User: The target is a glutaredoxin domain-containing protein from Alphaproteobacteria, or possibly one domain of it, and the binder is an antibody Fv.

Target sequence: MPKAILYRMDLPNYTCGYGTAARDLLRQQNYDIEEHILRTRRETDAFKDKHHITTTPLIFIDGAKIGGFTDLKKHLKAKKPNTKRFWKR

Starting Fv: VH: EVQLAESGGGLVQPGGSLRLSCAASGFTLSDYATHWVRQVTGNGLEWVSTINYGGNTYYSDSVKGRFTVSRENAKNALFLQINGLRAGDTAVYYCARDLERNTDAIELWGRGTLVTVSS VL: DIQMTQSPSSLSASLGDRVTITCRASQTEDNLLNWYQQKPGKAPKLLIYGDILLLIGVPSRFSGSGSGTDFTLTISSLQPEDFATYYCQQSDWFGQLTFGQGTRLEIK

Here is the predicted structure of the unmutated complex.
């Protein structure tokens, strides 16, 4: 299974919806997900500062930084599905 | 079985009040944000209120100051106190559960309870 | 509050047709865009959340697309059970949820 690392924010009074969407999209695509949930404002702010990002989620696939949910959608489109023919060779 | 069941609707005079109840079964209600959504017969959906996972409450502008949402965890139940009722409040009221904590995607819906404000 | 405008307001289509319904938000939001199906006398049913994600049990002929302010629900081959009203929905940063006005899909 391909590996993904997902950082997403899930506070008591706010959940990053696209962080949840990214988790679920990766699951649907059969990724093995290492999930890191940011559960406090302090933790989230420190994470954003460390990685120089303004939004969550943050996603890595096979060690490479992908970015956020929009970037994940683009990444998965580029990995076009119809590979069965190639594997049967 | 996982479900929501609304009750407390009925016929009420303008200016009157009702207390809508929503019983959850098959899951713990306090693990999710919960919503009230209403629908006038033959019309679209209108969001009314949310109580989120952390307990913050939100209201549409059309009901602010008149409606109060609450959750009683011991009863596994959601409530909507609806006061100062007007003709425009006549609708089916749905109790609904978020997909997860606070996504604002509404996965589980009750069957609705009808509130009719007589003229 | 955001405004959600669906197009068309109603649509007649034949079985097997490809159907496209659009939703435009008045501004870009960082929150999920969701699609619901509602049949007469029934509660709404969540079909798609987060722009493109199908709920479990939703047929694969349904798909979502779009980003920013412009979103599309597509039914690739219309079935008898797909005649319903469809709503898009999104929330804003202040916790307000808004539904589109709905699109009624009818049999031709």

Where does the antibody sit?

Reply: Its heavy chain (HC) lies mainly along the target's stretch from Asp10 to Thr15. Its light chain (LC) meets a helical surface that includes target Gly17, Tyr18, Ala21, Leu25, Phe69 and Lys73. Numbering is sequential along each chain, and binder residues are marked HC or LC. Every structure and outcome here is a model's prediction, untested by experiment.

User: What does LC p.Ile52Gln do?

Reply: Computed binding drops sharply. In CDR-L2, LC Ile52 rests against target Leu25, Phe69 and Lys73, whereas the glutamine variant cannot be placed reliably. A polar amide probably suits this largely hydrophobic patch poorly.

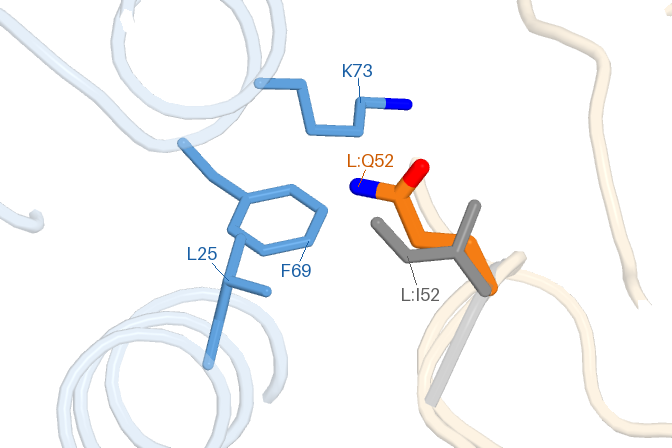
LC p.Ile52Gln is overlaid on the earlier pose, with the old side chain gray, the new one orange, and target Leu25, Phe69 and Lys73 blue. Each close-up shows one of several predicted models, with close polar atoms joined by dashes; a bond that most other predictions lack is treated as absent in the text.

User: And next door, LC p.Asp51Tyr?

Reply: This variant ranks far worse than the starting design. LC Asp51 lies against target Tyr18, hydrogen-bonds to it and forms a salt bridge with Lys73. With tyrosine, the model finds no dependable arrangement. Lost charge, added bulk or both could be responsible.

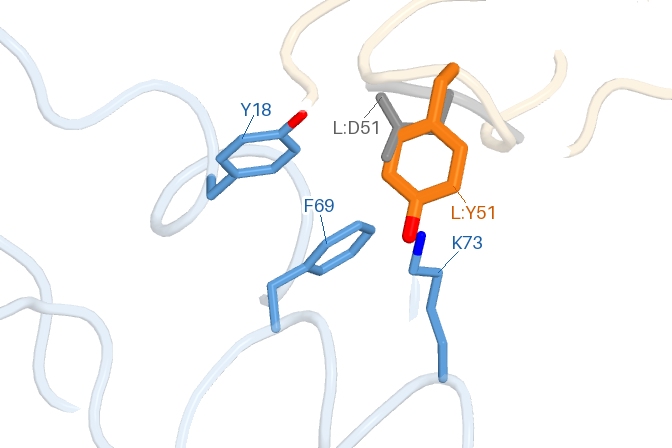
LC p.Asp51Tyr is overlaid on the earlier pose near target Tyr18, Phe69 and Lys73.

User: How does LC p.Leu32Pro fare?

Reply: It ranks better and becomes the running best. Both leucine and proline sit against target Gly17 and Tyr18, so the contacts offer no clear explanation, though proline may stiffen CDR-L1 helpfully. Elsewhere, HC Thr103 shifts from target Thr20 to Thr15.

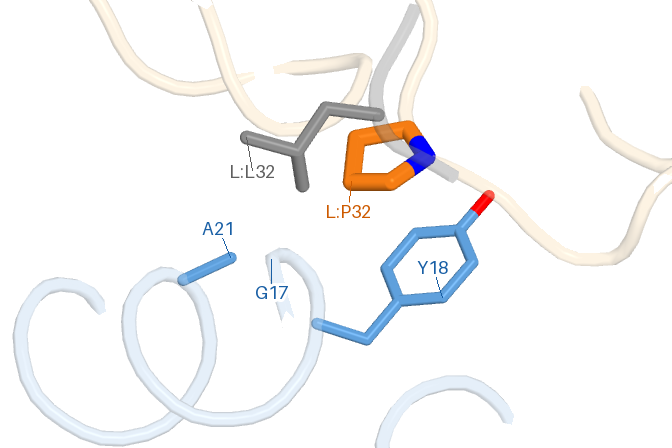
LC p.Leu32Pro is shown with target Gly17, Tyr18 and Ala21.

User: What about LC p.Asp51Gln?

Reply: The modelled interaction gets much weaker. In the running best, LC Asp51 still touches and hydrogen-bonds to target Tyr18, but glutamine leaves the complex without a trustworthy pose. Considering tyrosine too, the position seems to need a short, acidic side chain.

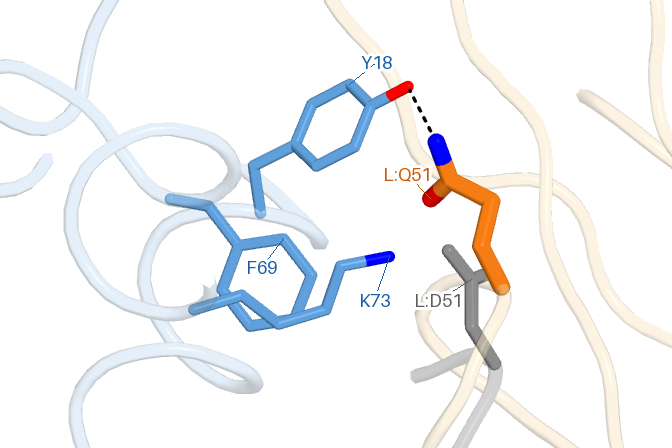
LC p.Asp51Gln appears beside target Tyr18, Phe69 and Lys73.

User: What happens with LC p.Ile52Ala?

Reply: It is less likely to bind, by the model. Alanine gives up isoleucine's contacts with target Phe69 and Lys73 and makes no lasting ones itself, although LC Leu53 now reaches Phe69. Alongside the glutamine result, this suggests a need for both nonpolar character and enough size.

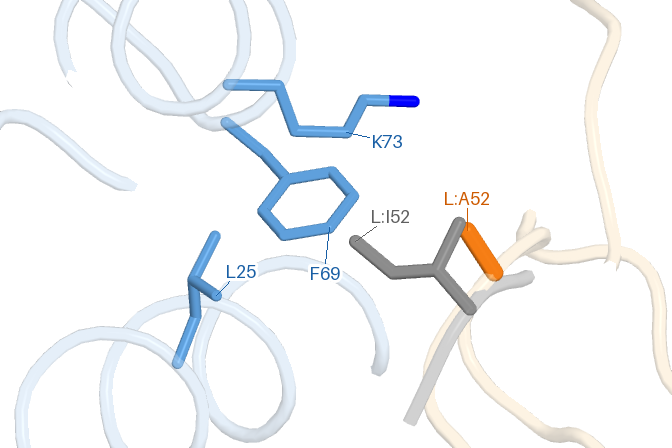
LC p.Ile52Ala is shown with target Leu25, Phe69 and Lys73.

User: On the other chain, what does HC p.Tyr53Arg do?

Reply: Computed binding goes up, and the mutation joins LC Pro32 in the running best. The CDR-H2 tyrosine only leans on target Pro12. Arginine keeps that contact and adds a salt bridge to Asp10 and a hydrogen bond to the Leu11 backbone. These may help, but so might simply removing the rigid ring.

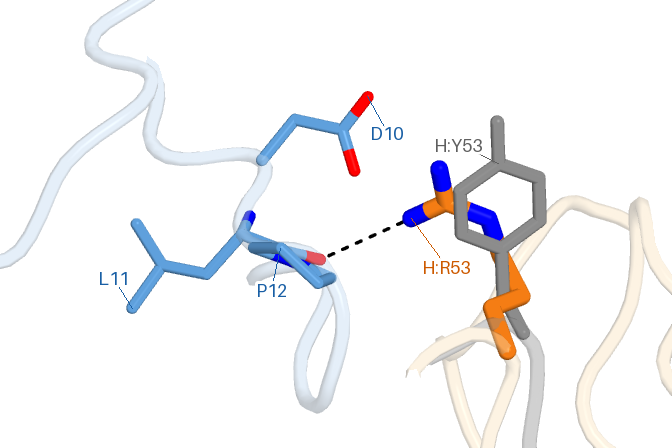
HC p.Tyr53Arg is drawn with target Asp10, Leu11 and Pro12.

User: And HC p.Asn52Thr?

Reply: The modelled interaction gets stronger, so this mutation is carried forward too. Both residues touch target Asn13, but asparagine hydrogen-bonds to its backbone and threonine to its side chain. The shorter, branched threonine may fit that spot more comfortably.

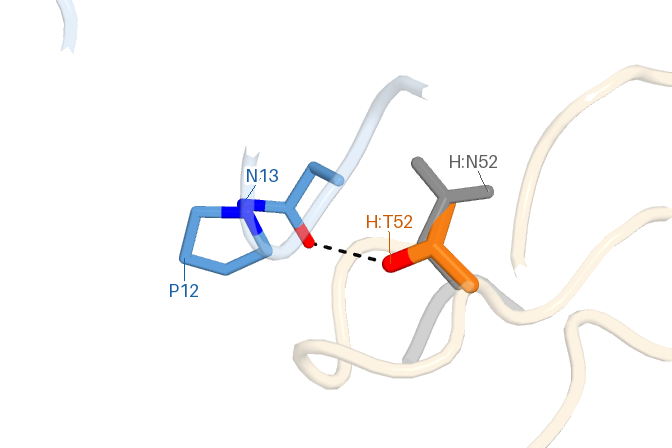
HC p.Asn52Thr sits beside target Pro12 and Asn13.

User: How does HC p.Thr103Tyr compare?

Reply: It ranks far below the running best. In CDR-H3, threonine nestles against target Thr15 and Gly17. Tyrosine spreads across Asn13, Tyr14 and Thr15 and hydrogen-bonds to the Pro12 backbone, while HC Asn102 loses its hydrogen bonds with target Thr15. The ring's new contacts apparently come at its neighbor's expense.

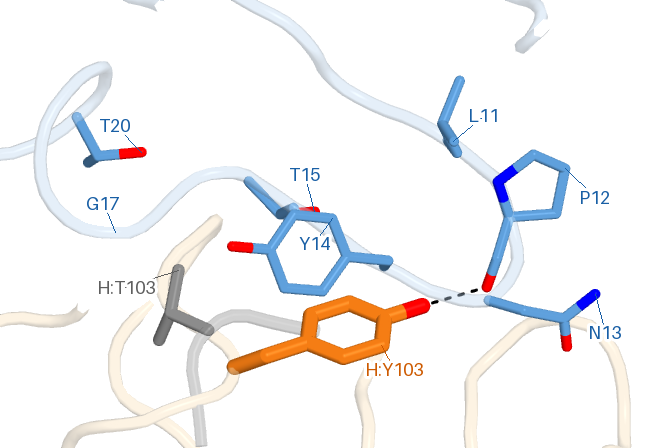
HC p.Thr103Tyr is shown with target Leu11 through Thr15, Gly17 and Thr20.

User: What about HC p.Asn102Tyr?

Reply: By the model, it is far less likely to bind. HC Asn102 lies against target Asn13 and Tyr14, and its backbone hydrogen-bonds to the backbone and side chain of Thr15. Tyrosine instead meets Gly17 and Thr20, bonding to the Gly17 backbone, and HC Glu100 loses its salt bridge to target Arg23. The ring is probably too large for the original niche.

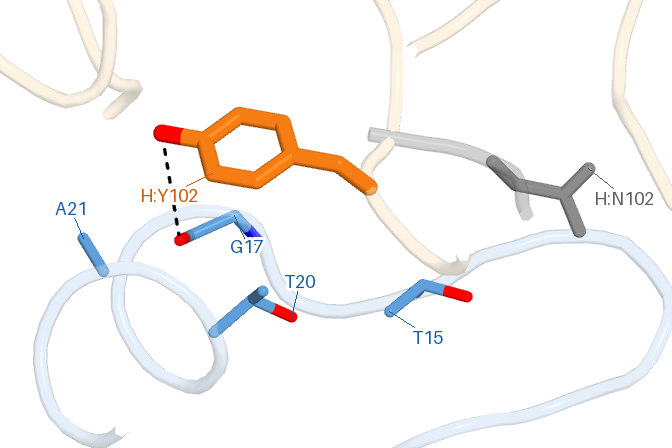
HC p.Asn102Tyr is shown near target Thr15, Gly17, Thr20 and Ala21, with the old binder overlaid on the new pose.

User: What does HC p.Asn56Leu do?

Reply: Computed binding is essentially unchanged, and the running best stays. Leucine maintains the contact with target Asn13 but loses the hydrogen bond from this CDR-H2 residue's backbone. That bond seems to matter little.

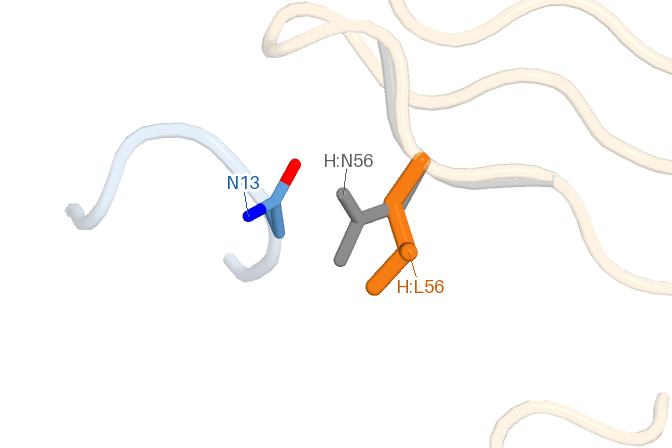
HC p.Asn56Leu is drawn next to target Asn13.

User: And HC p.Asn102Met?

Reply: This one ranks worse. Methionine only grazes target Thr20, abandoning asparagine's contacts with Asn13, Tyr14 and Thr15. Although flexible, the longer nonpolar chain appears no better able than tyrosine to hold that place on the loop.

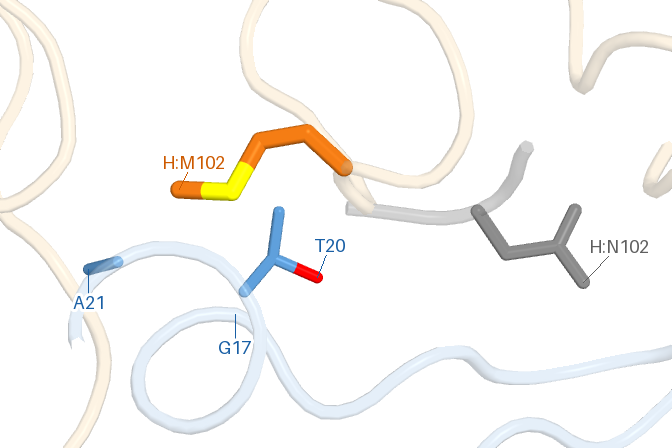
HC p.Asn102Met is shown near target Gly17, Thr20 and Ala21, with the old binder overlaid on the new pose.

User: What comes of HC p.Gly55Asp + p.Arg101Gly?

Reply: The pair ranks about level with the running best and is not kept. HC position 55 brushes target Asn13 either way. HC Arg101 forms a salt bridge with target Asp10 but also sits near the like-charged Arg39, while glycine merely skims Thr15. HC Arg53 picks up a salt bridge to Asp10 and may compensate, though the two mutations' effects cannot be separated.

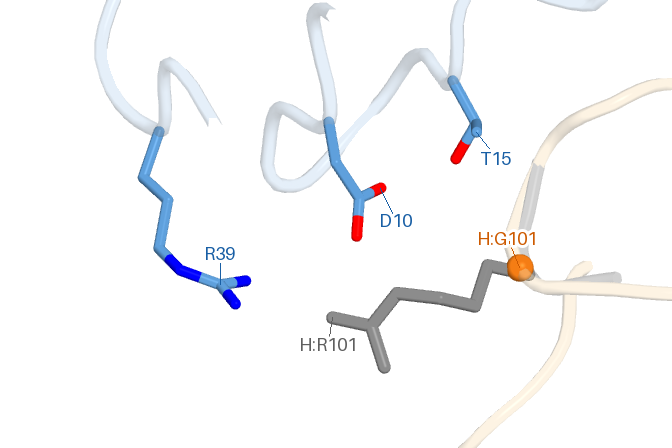
HC p.Arg101Gly is shown with target Asp10, Thr15 and Arg39.

User: How about HC p.Arg53Leu?

Reply: The modelled interaction holds about steady, so arginine stays. In the running best it hydrogen-bonds to the target's Leu11 backbone, whereas leucine just brushes Pro12. This suggests that arginine's earlier advantage over tyrosine owes little to its charge.

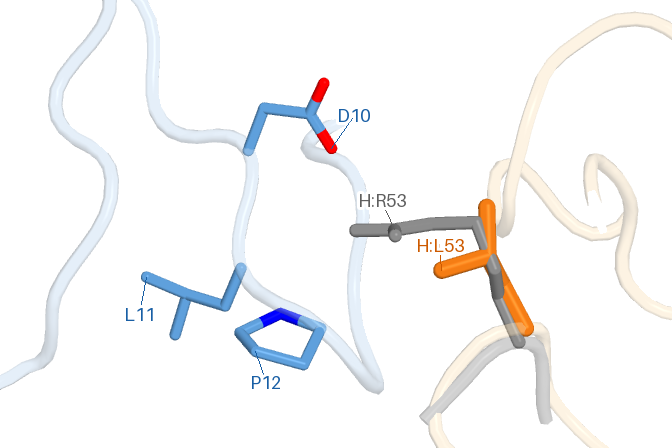
HC p.Arg53Leu appears with target Asp10, Leu11 and Pro12.

User: And HC p.Thr103Asp?

Reply: Computed binding falls steeply. Threonine's contacts with target Thr15 and Gly17 give way to a complex the model cannot settle. Aspartate is similar in size, so burying its charge may be the difficulty. With tyrosine, it points to a preference for something small and neutral.

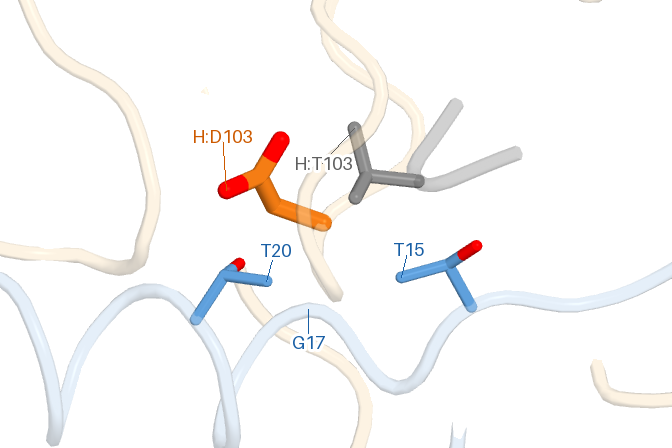
HC p.Thr103Asp is overlaid on the earlier pose near target Thr15, Gly17 and Thr20.

User: What does HC p.Arg53Met + LC p.Trp93Leu do?

Reply: The variant is more likely to bind, by the model, and both mutations enter the running best. Methionine gives up the hydrogen bond to target Leu11 and lightly touches Pro12. In CDR-L3, tryptophan has no persistent target contact by this stage, while leucine settles against Tyr14. That nonpolar contact could help, but neither mutation is assessed alone.

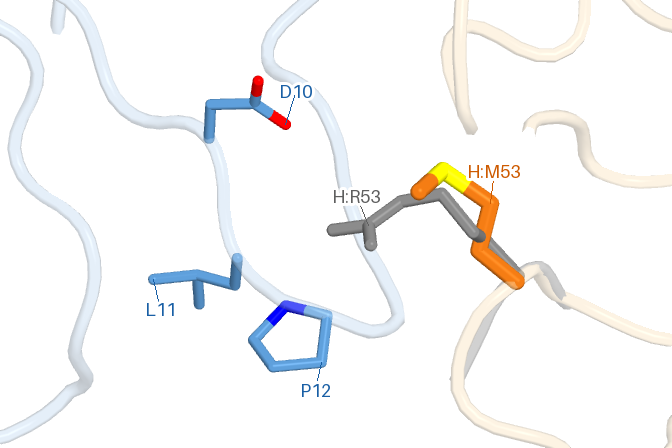
HC p.Arg53Met is drawn with target Asp10, Leu11 and Pro12.

User: How does HC p.Gly54Phe fare?

Reply: It ranks much worse. Glycine makes a backbone-to-backbone hydrogen bond with target Pro12, which phenylalanine replaces with a nonpolar contact. HC Asn56 and HC Asn102 also lose hydrogen bonds, and LC Leu93 leaves target Tyr14. Having no side chain probably lets CDR-H2 approach closely.

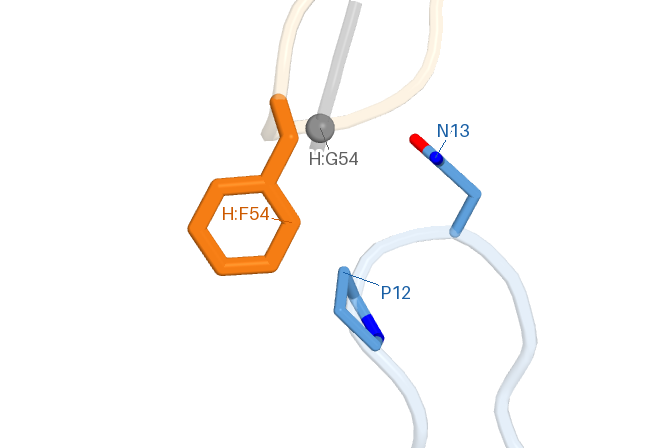
HC p.Gly54Phe is shown beside target Pro12 and Asn13.

User: What about HC p.Asn102Asp?

Reply: The modelled interaction weakens greatly. Aspartate preserves the contacts with target Asn13, Tyr14 and Thr15, but loses the hydrogen bonds that asparagine now makes to the Leu11 and Pro12 backbone. An amide can donate to backbone carbonyls, while a carboxylate cannot and may repel them. Shape alone seems insufficient here.

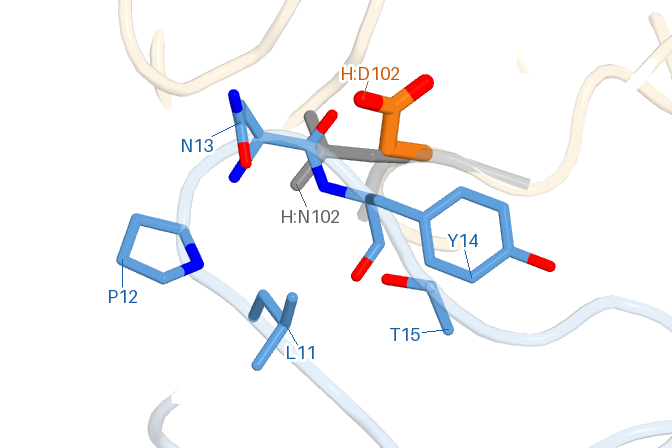
HC p.Asn102Asp is shown along target Leu11 through Thr15.

User: And HC p.Arg101Tyr?

Reply: Computed binding goes down a long way. Tyrosine touches target Asp10 and Thr15 but loses the Asp10 salt bridge, and HC Glu100 ends up near the like-charged target Asp24. The glycine-containing pair tolerates losing this arginine, so the trouble may be ring bulk, or that HC position 53 no longer has an arginine to compensate.

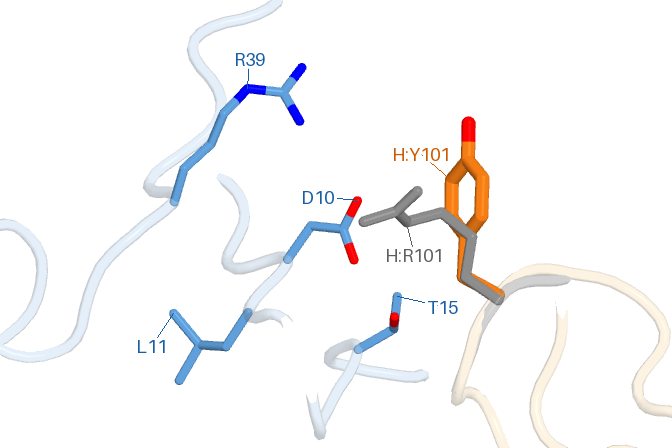
HC p.Arg101Tyr is drawn with target Asp10, Leu11, Thr15 and Arg39.

User: Which design is best overall?

Reply: It carries HC p.Asn52Thr + p.Tyr53Met and LC p.Leu32Pro + p.Trp93Leu. It ranks far better than the starting design, and its interface is predicted with confidence.

Final Fv: VH: EVQLAESGGGLVQPGGSLRLSCAASGFTLSDYATHWVRQVTGNGLEWVSTITMGGNTYYSDSVKGRFTVSRENAKNALFLQINGLRAGDTAVYYCARDLERNTDAIELWGRGTLVTVSS VL: DIQMTQSPSSLSASLGDRVTITCRASQTEDNPLNWYQQKPGKAPKLLIYGDILLLIGVPSRFSGSGSGTDFTLTISSLQPEDFATYYCQQSDLFGQLTFGQGTRLEIK

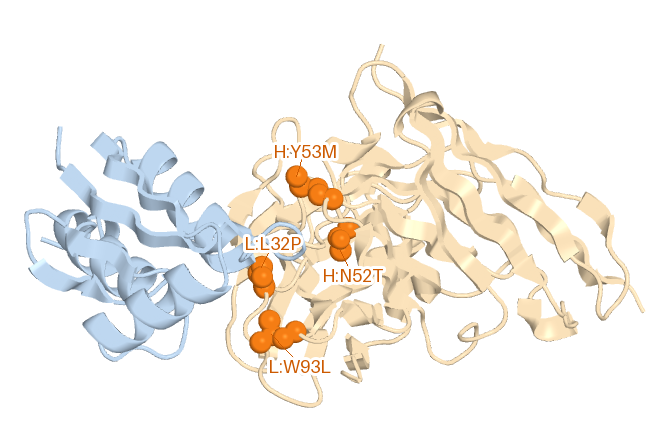
The whole final complex shows the target in pale blue, the binder in pale orange, and side chains differing from the start as orange spheres.

User: What does this target want from a binder?

Reply: Along the target's Leu11 to Thr15 loop, the predictions favor compact residues that allow close hydrogen bonding: asparagine at HC 102, a small neutral threonine at HC 103, glycine at HC 54 and threonine at HC 52. Arginine at HC 101 pairs with target Asp10 and is the safest choice there, though perhaps replaceable. HC 53 accepts several flexible, nonaromatic side chains, and HC 56 tolerates leucine.

On the light chain, they favor aspartate at LC 51 for target Tyr18, a sizeable hydrophobic residue at LC 52 for Phe69 and Lys73, and proline at LC 32 against Gly17 and Tyr18. Leucine at LC 93 meets target Tyr14, though its separate contribution is unknown.

They argue against aromatic rings at HC 54, HC 101 to 103 and LC 51, negative charge at HC 102 or 103, longer replacements for HC Asn102 or LC Asp51, and a polar or very small residue at LC 52.